Nanobody design against a Streptacidiphilus STAS domain protein

The target was a STAS domain-containing protein from Streptacidiphilus, possibly represented here by a single domain. Its modelled binding site spanned helices and nearby loops.

Target sequence: MNHDQDRDRLSAPHSPGAGQPGTCTCETPPGGVLLYRLRGDHLGSIDFDKPLDGFRAVLVDFTDAGFFGSTALDALLGLRLDAQENGLPVHISAPPPLAARVLQLTGADTLFPRHASLDEALSALT

Starting nanobody (VHH) sequence: EVQLVESGGGLVQPGGSLRLSCAASGFTISTAVMAWFRQAPGKEREFVAESFDDGDTGYGASVVGRFTMSRDDSKNTVYLQMNSLRAEDTAVYYCAALVFLGPFRFFDYWGQGTLVTVSS

Modelled complex:
């Protein structure tokens, strides 16, 4: 049996942000998008604390995220409820394998339009 | 009651090897995402390794190529084989389980930790 693909997966980081401290930063690119950038391992809750008025969509980018725990998922779901009350969709971009698996196994992936990259998400939203 | 019990920690010389075990009870690991974390004194808890429910694995950048995570479903146990150990690998190592209980909900459970000391 050929294990070249298995060897490469075993030797390489599975998630780009894995092993780094969790942070969440906010940006306002052109086009009315409220962008949250997740980096590192999110073992606790995430502060999605920006007012939603004046935006047409929220985007949560996972490009540099790693571990995504249950209280982080609760925060993301809470953001969706807040955005829904304001008539805004919440999109996600570039979930790494762990976050993607968590969203899939919980069924939460059905709640968030997903994009393969931040650039694709921004293009779709503008 | 969900429990995760780590064992196998100890003192080892640089360049040495150690195998950690995490015995799970109260759930079946075959349907869970299992992970190892570590926490060195004065530092935040750091991701080490993950094993998905389909058997796929992933590693943190600082350990990739040196550590290997595996499962034994018959013993409901996961392992972390640590090779080429360095002083910076000194930490309390924690087992974690992401257990999926229904729509939009999972719990992350944590063990008590096992101490690994890498020192001459």
């Amino acid at each position: 049996m050929n294990h070249d693909q298995d060897r490469d997966r075993l030797s390489a980081p599975h998630s780009p942000g894995a092993g780094q401290p969790g942070t969440c930063t906010c940006e306002t690119p052109p086009g009315g998008v409220l962008l949250y950038r997740l980096r590192g391992d999110h073992l606790g809750s995430i502060d999605f604390d920006k007012p939603l008025d004046g935006f047409r969509a929220v985007l949560v980018d996972f490009t540099d995220a790693g571990f995504f725990g249950s209280t982080a998922l609760d925060a993301l779901l809470g953001l969706r409820l807040d955005a829904q009350e304001n008539g805004l969709p919440v999109h996600i971009s570039a979930p790494p394998p762990l976050a993607a698996r968590v969203l899939q196994l919980t069924g939460a992936d059905t709640l968030f339009p997903r994009h393969a990259s931040l650039d694709e998400a921004l293009s779709a939203l503008t | 009651e969900v429990q995760l019990v780590e064992s196998g920690g100890g003192l080892v010389q640089p360049g040495g090897s150690l195998r950690l075990s995490c015995a799970a009870s109260g759930f079946t690991i075959s349907t869970a995402v299992m992970a190892w974390f570590r926490q060195a004194p004065g530092k935040e808890r750091e991701f080490v390794a993950e094993s998905f429910d389909d058997g796929d694995t992933g590693y943190g950048a600082s350990v990739v190529g040196r550590f290997t995570m595996s499962r034994d479903d018959s013993k409901n146990t996961v392992y972390l084989q640590m090779n080429s150990l360095r002083a910076e690998d000194t930490a309390v190592y924690y087992c974690a389980a992401l257990v999926f209980l229904g729509p939009f909900r999972f719990f992350d459970y944590w063990g008590q930790g096992t101490l690994v000391t890498v020192s001459s």

All structures and effects on binding were computed, with none measured experimentally. Numbering is sequential along each chain, without an antibody scheme. Each design was made from the best one so far, called the template, and compared with it.

The first design carried F106V in CDR3, where the phenylalanine lay against target G69, S70, L73, V102 and T106. It performed about as well as the template in silico and was not kept. Valine reached only target S70 and T106, so the other contacts appeared dispensable in this setting.

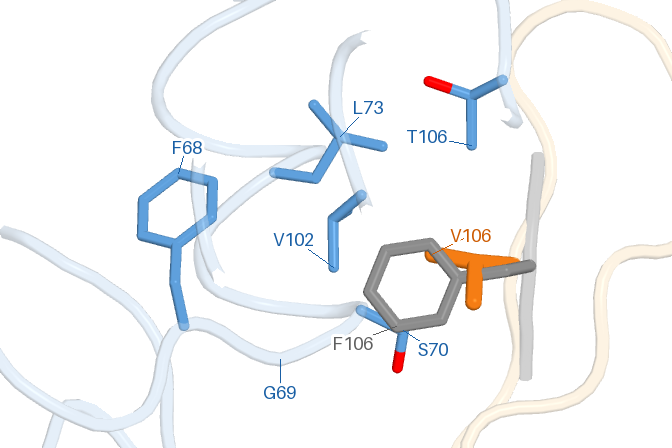
F106V beside target F68, G69, S70, L73, V102 and T106, with the old side chain gray, the new one orange and target residues blue. The close-ups each come from a single predicted structure, whose polar contacts are dashed; a bond that most other predictions lack is treated as absent in the text.

The next design combined D53W and D56H in CDR2 with F106G. Binder D53 had formed a salt bridge with target R101, D56 had no stable partner, and F106 covered the patch around target S70. The combination underperformed by a wide margin in silico. It could not be placed reliably on the target; losing the acid or making CDR3 more flexible may have hurt, but no substitution could be singled out.

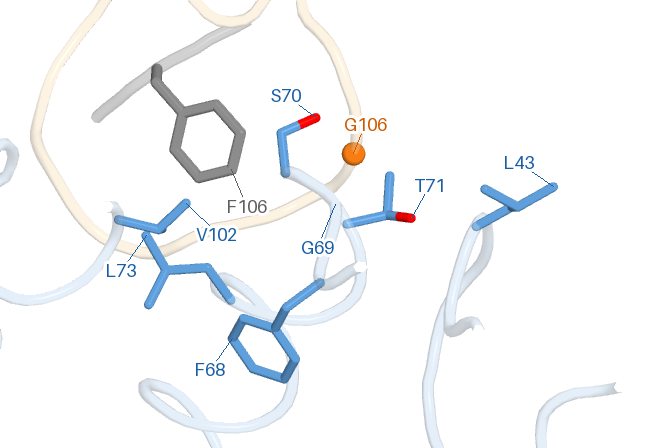
F106G, with the variant laid onto the template's pose, near target F68, G69, S70, L73 and V102.

L98H replaced a CDR3 leucine that rested on target F67. This design underperformed the template in silico. Its position on the target was uncertain, though a plausible explanation was that polar histidine suited the phenylalanine ring less well than leucine did.

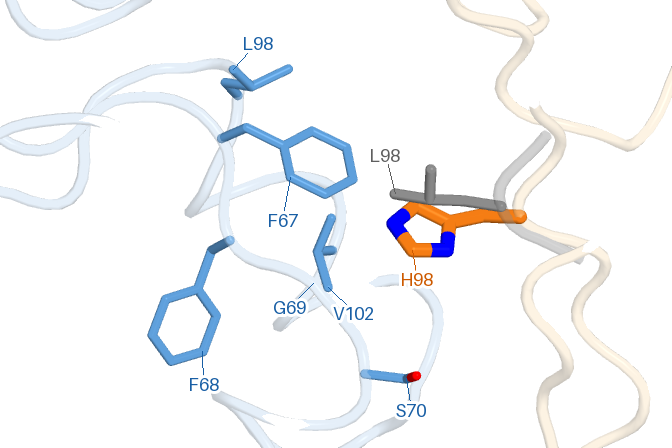
Binder L98H near target F67, F68, G69, S70, L98 and V102.

V33I lengthened a CDR1 side chain that only grazed target L98, R101 and L105. The design outperformed the starting nanobody in silico and became the template. Isoleucine settled against target L98 and R101, while binder D54 lost its salt bridge to R101. The extra carbon probably filled a gap, adding enough nonpolar contact to outweigh that loss.

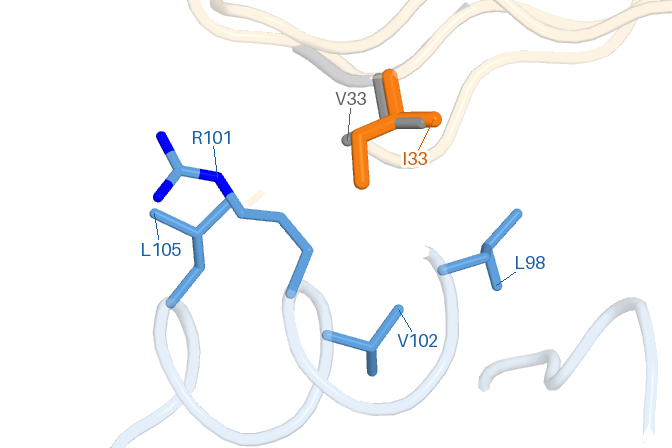
V33I beside target L98, R101, V102 and L105.

F106Y added a hydroxyl to the ring contacting target G69, S70, L73, V102 and T106. In silico, it underperformed the template. Tyrosine retained those contacts and added a hydrogen bond to the backbone of target F68, which may not have repaid the cost of stripping water from the hydroxyl.

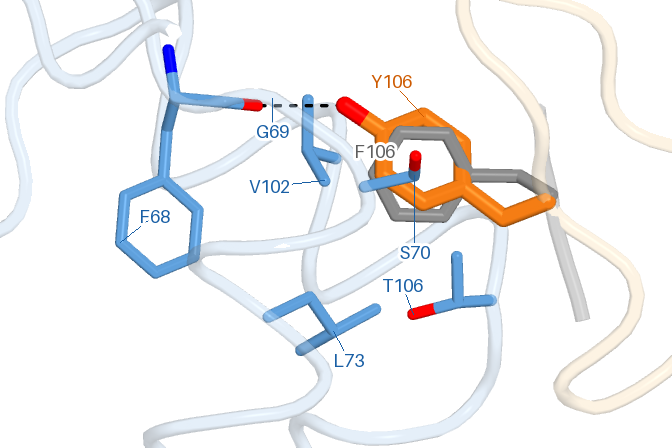
F106Y among target F68, G69, S70, L73, V102 and T106.

F104Y altered a CDR3 residue that lay against target G107, A108 and L111 and shared a backbone-to-backbone hydrogen bond with target T106. It outperformed the template in silico and was carried forward with V33I. Tyrosine made the same contacts, so these did not explain the gain.

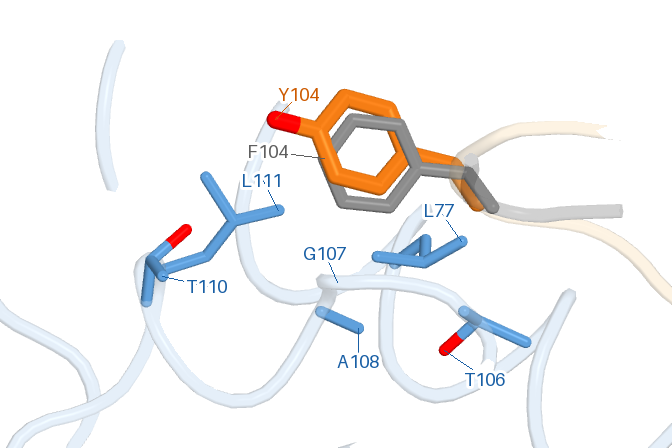
F104Y beside target L77, T106, G107, A108, T110 and L111.

R105L replaced a CDR3 arginine in light contact with target L73 and T106. The resulting design underperformed in silico. Leucine found no lasting partner, and binder D108 lost its packing against target S70, although framework W110 gained contact with target F67. The position seemed to offer little burial for a hydrophobic side chain.

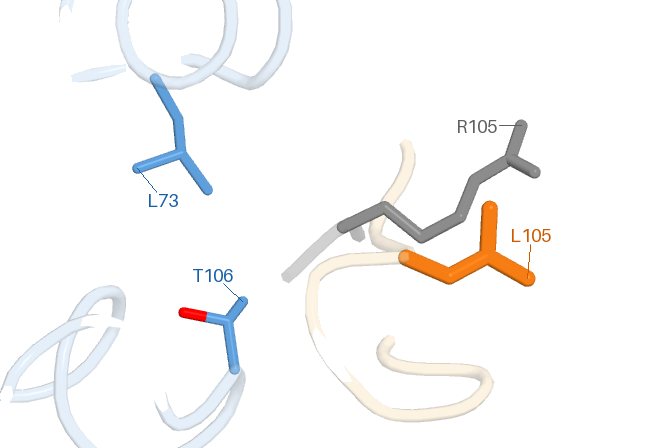
R105L near target L73 and T106.

D108E extended a CDR3 acid that sat against target S70 and hydrogen-bonded to its backbone and side chain. The design roughly matched the template in silico, and aspartate stayed. Glutamate preserved the hydrogen bonds without the close packing, suggesting that the bonds mattered more than side-chain length.

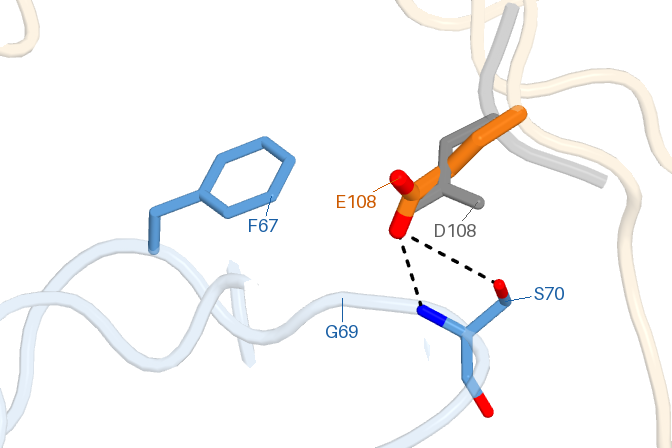
D108E beside target F67, G69 and S70.

L101P changed a CDR3 residue with no sustained target contact. Performance in silico was essentially unchanged, and the template stood. Proline also stayed clear of the target, which probably explained the tolerance, although binder E50 lost contact with target L98.

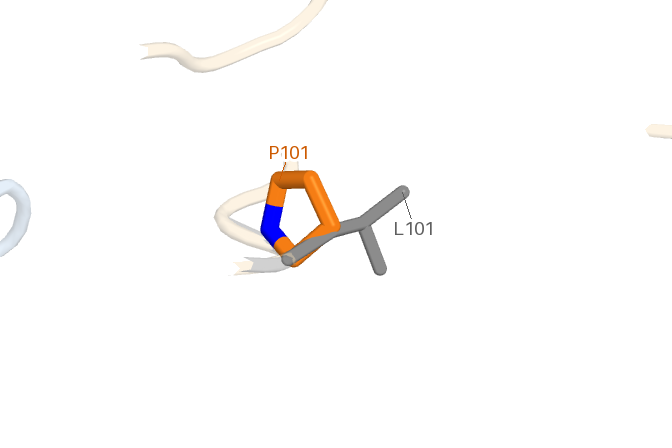
L101P, with no target residue close enough to be drawn.

F100I, Y104L and R105N were made together in CDR3. Binder F100 had rested on target V102, L105 and T106; Y104 had bonded to the target T106 backbone and touched G107, A108 and L111; and R105 had brushed target L73 and T106. This design underperformed the template in silico. Isoleucine retained only target L105, leucine kept the backbone bond but lost G107, and asparagine just reached T106. Reduced coverage after removing two aromatic rings was a likely cause, though the effects could not be separated.

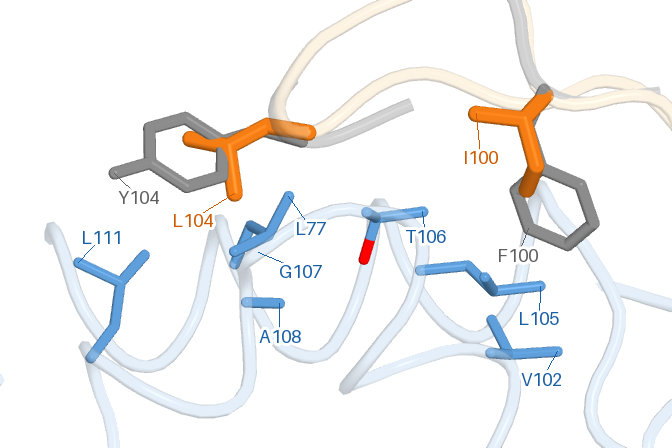
Y104L and F100I near target L77, V102, L105, T106, G107, A108 and L111.

V99I enlarged a CDR3 valine that had no persistent partner on the target. It came out about level in silico and was not adopted. Isoleucine likewise made no stable contact, and the accompanying loss of binder D108 packing against target S70 appeared to cost little.

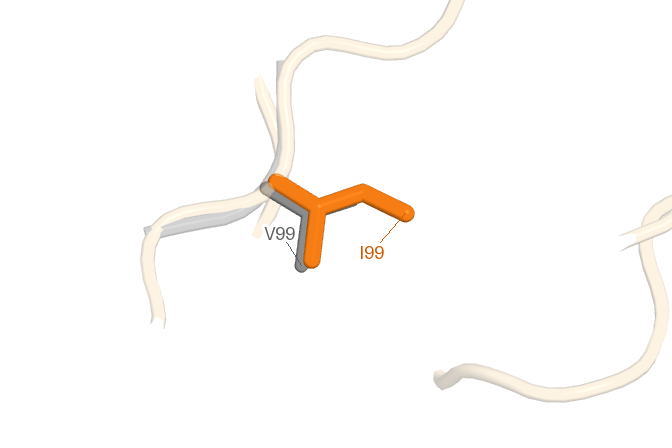
V99I, with no target residue near enough to be shown.

Another design combined D53E, D56K and D108L. In the template, D53 paired with target R101 and touched L105, D56 had no regular contact, and D108 hydrogen-bonded to target S70. The design underperformed heavily in silico. Glutamate kept the salt bridge and lysine found no partner, while leucine only skimmed S70 and binder E50 lost contact with target L98. Loss of the S70 hydrogen bonds was a plausible cause, but the charge reversal at binder position 56 could also have contributed.

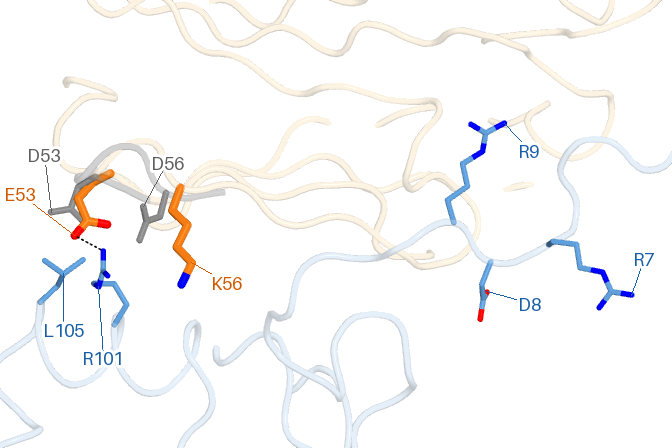
D53E and D56K with target R7, D8, R9, R101 and L105.

F100N put a small amide in place of the ring covering target V102, L105 and T106. In silico, it greatly underperformed the template. Asparagine made only a hydrogen bond to the target L105 backbone. Elsewhere, binder D54 regained its salt bridge with target R101, and binder D108 stopped packing against target S70. The new polar contacts apparently could not replace the ring's hydrophobic surface.

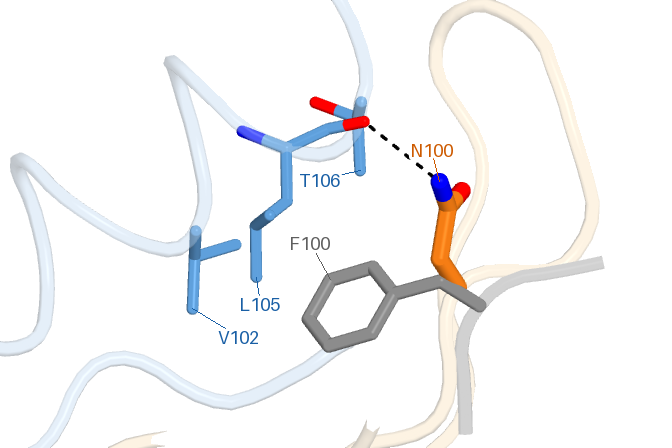
F100N beside target V102, L105 and T106.

D53E was then combined with P103L and R105T in CDR3. Binder D53 had paired with target R101 and touched L105, P103 had grazed target T106, and R105 had brushed target L73 and T106. The design outperformed the template in silico, and all three substitutions were kept. Glutamate retained the salt bridge but lost target L105. Leucine lightly touched target T106 and G107, and threonine did the same with L73, D74 and T106. These small shifts did not explain the gain or identify its source.

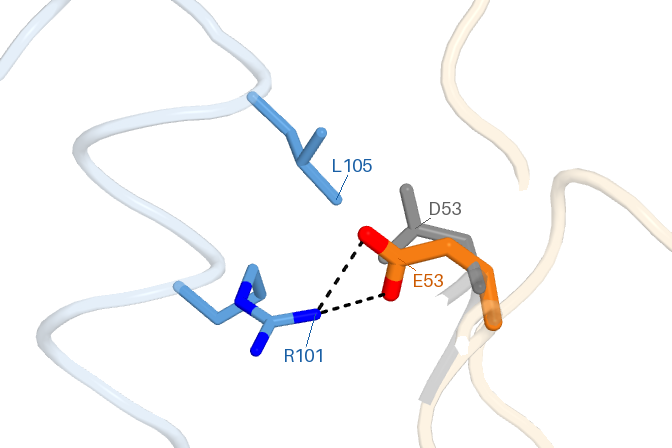
D53E beside target R101 and L105.

F100L exchanged the ring lying on target V102, L105 and T106 for a branched aliphatic side chain. It underperformed the template by a large margin in silico. Leucine held target L105 and T106 but lost V102, while framework F37 and W110 gained contacts with target D41 and F67, respectively. Hydrophobicity alone seemed insufficient without the reach and shape of phenylalanine.

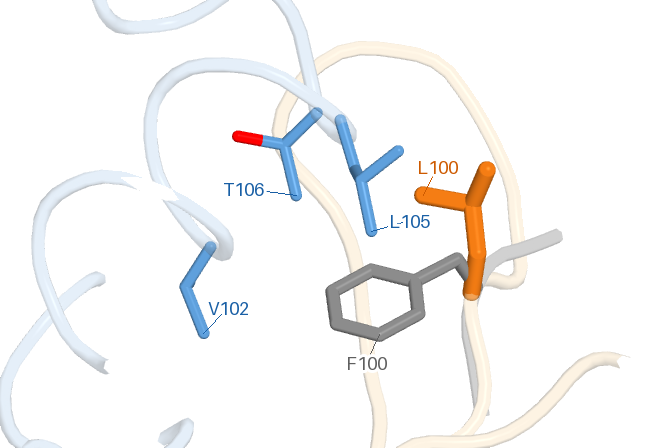
F100L beside target V102, L105 and T106.

The best design overall carried V33I, D53E, P103L, F104Y and R105T. It far outperformed the starting nanobody in silico, and its interface was predicted with confidence.

Final sequence: EVQLVESGGGLVQPGGSLRLSCAASGFTISTAIMAWFRQAPGKEREFVAESFEDGDTGYGASVVGRFTMSRDDSKNTVYLQMNSLRAEDTAVYYCAALVFLGLYTFFDYWGQGTLVTVSS

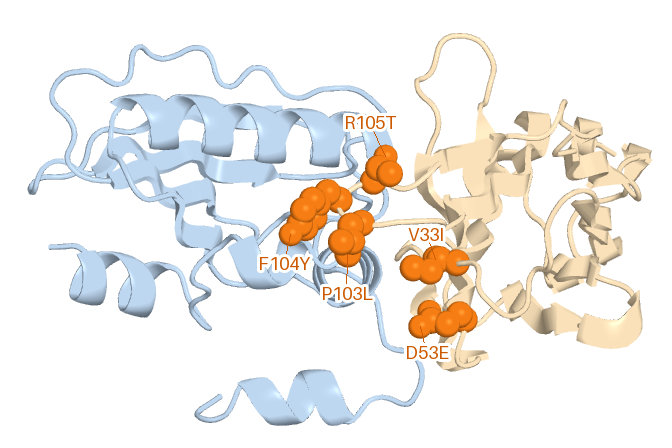
The final complex, with the target pale blue, the binder pale orange and side chains that differ from the start as orange spheres.

The predictions favored a binder that covered the target's nonpolar helical surface with CDR3. The clearest preference was for phenylalanine at binder position 100, spanning target V102, L105 and T106. Tyrosine was preferred at 104, with its backbone bonded to target T106, whereas 106 accepted nonpolar phenylalanine or valine. Binder I33 suited the space beside target L98 and R101, and binder L98 suited target F67. Binder F52 against target P97 and L98, and framework F37 and W110 against target L43, added aromatic contacts that were never varied.

Around this core, the predictions favored an acid at binder position 53 facing target R101, and aspartate or glutamate at 108 to hydrogen-bond with target S70. Binder E53, L103 and T105 were supported only as a set, while 99 and 101 tolerated the substitutions tried. For predicted binding, the changes to avoid were smaller or polar side chains at 100, histidine at 98, leucine at 105, tyrosine at 106 and, less certainly, removal of the acid at 53 or 108.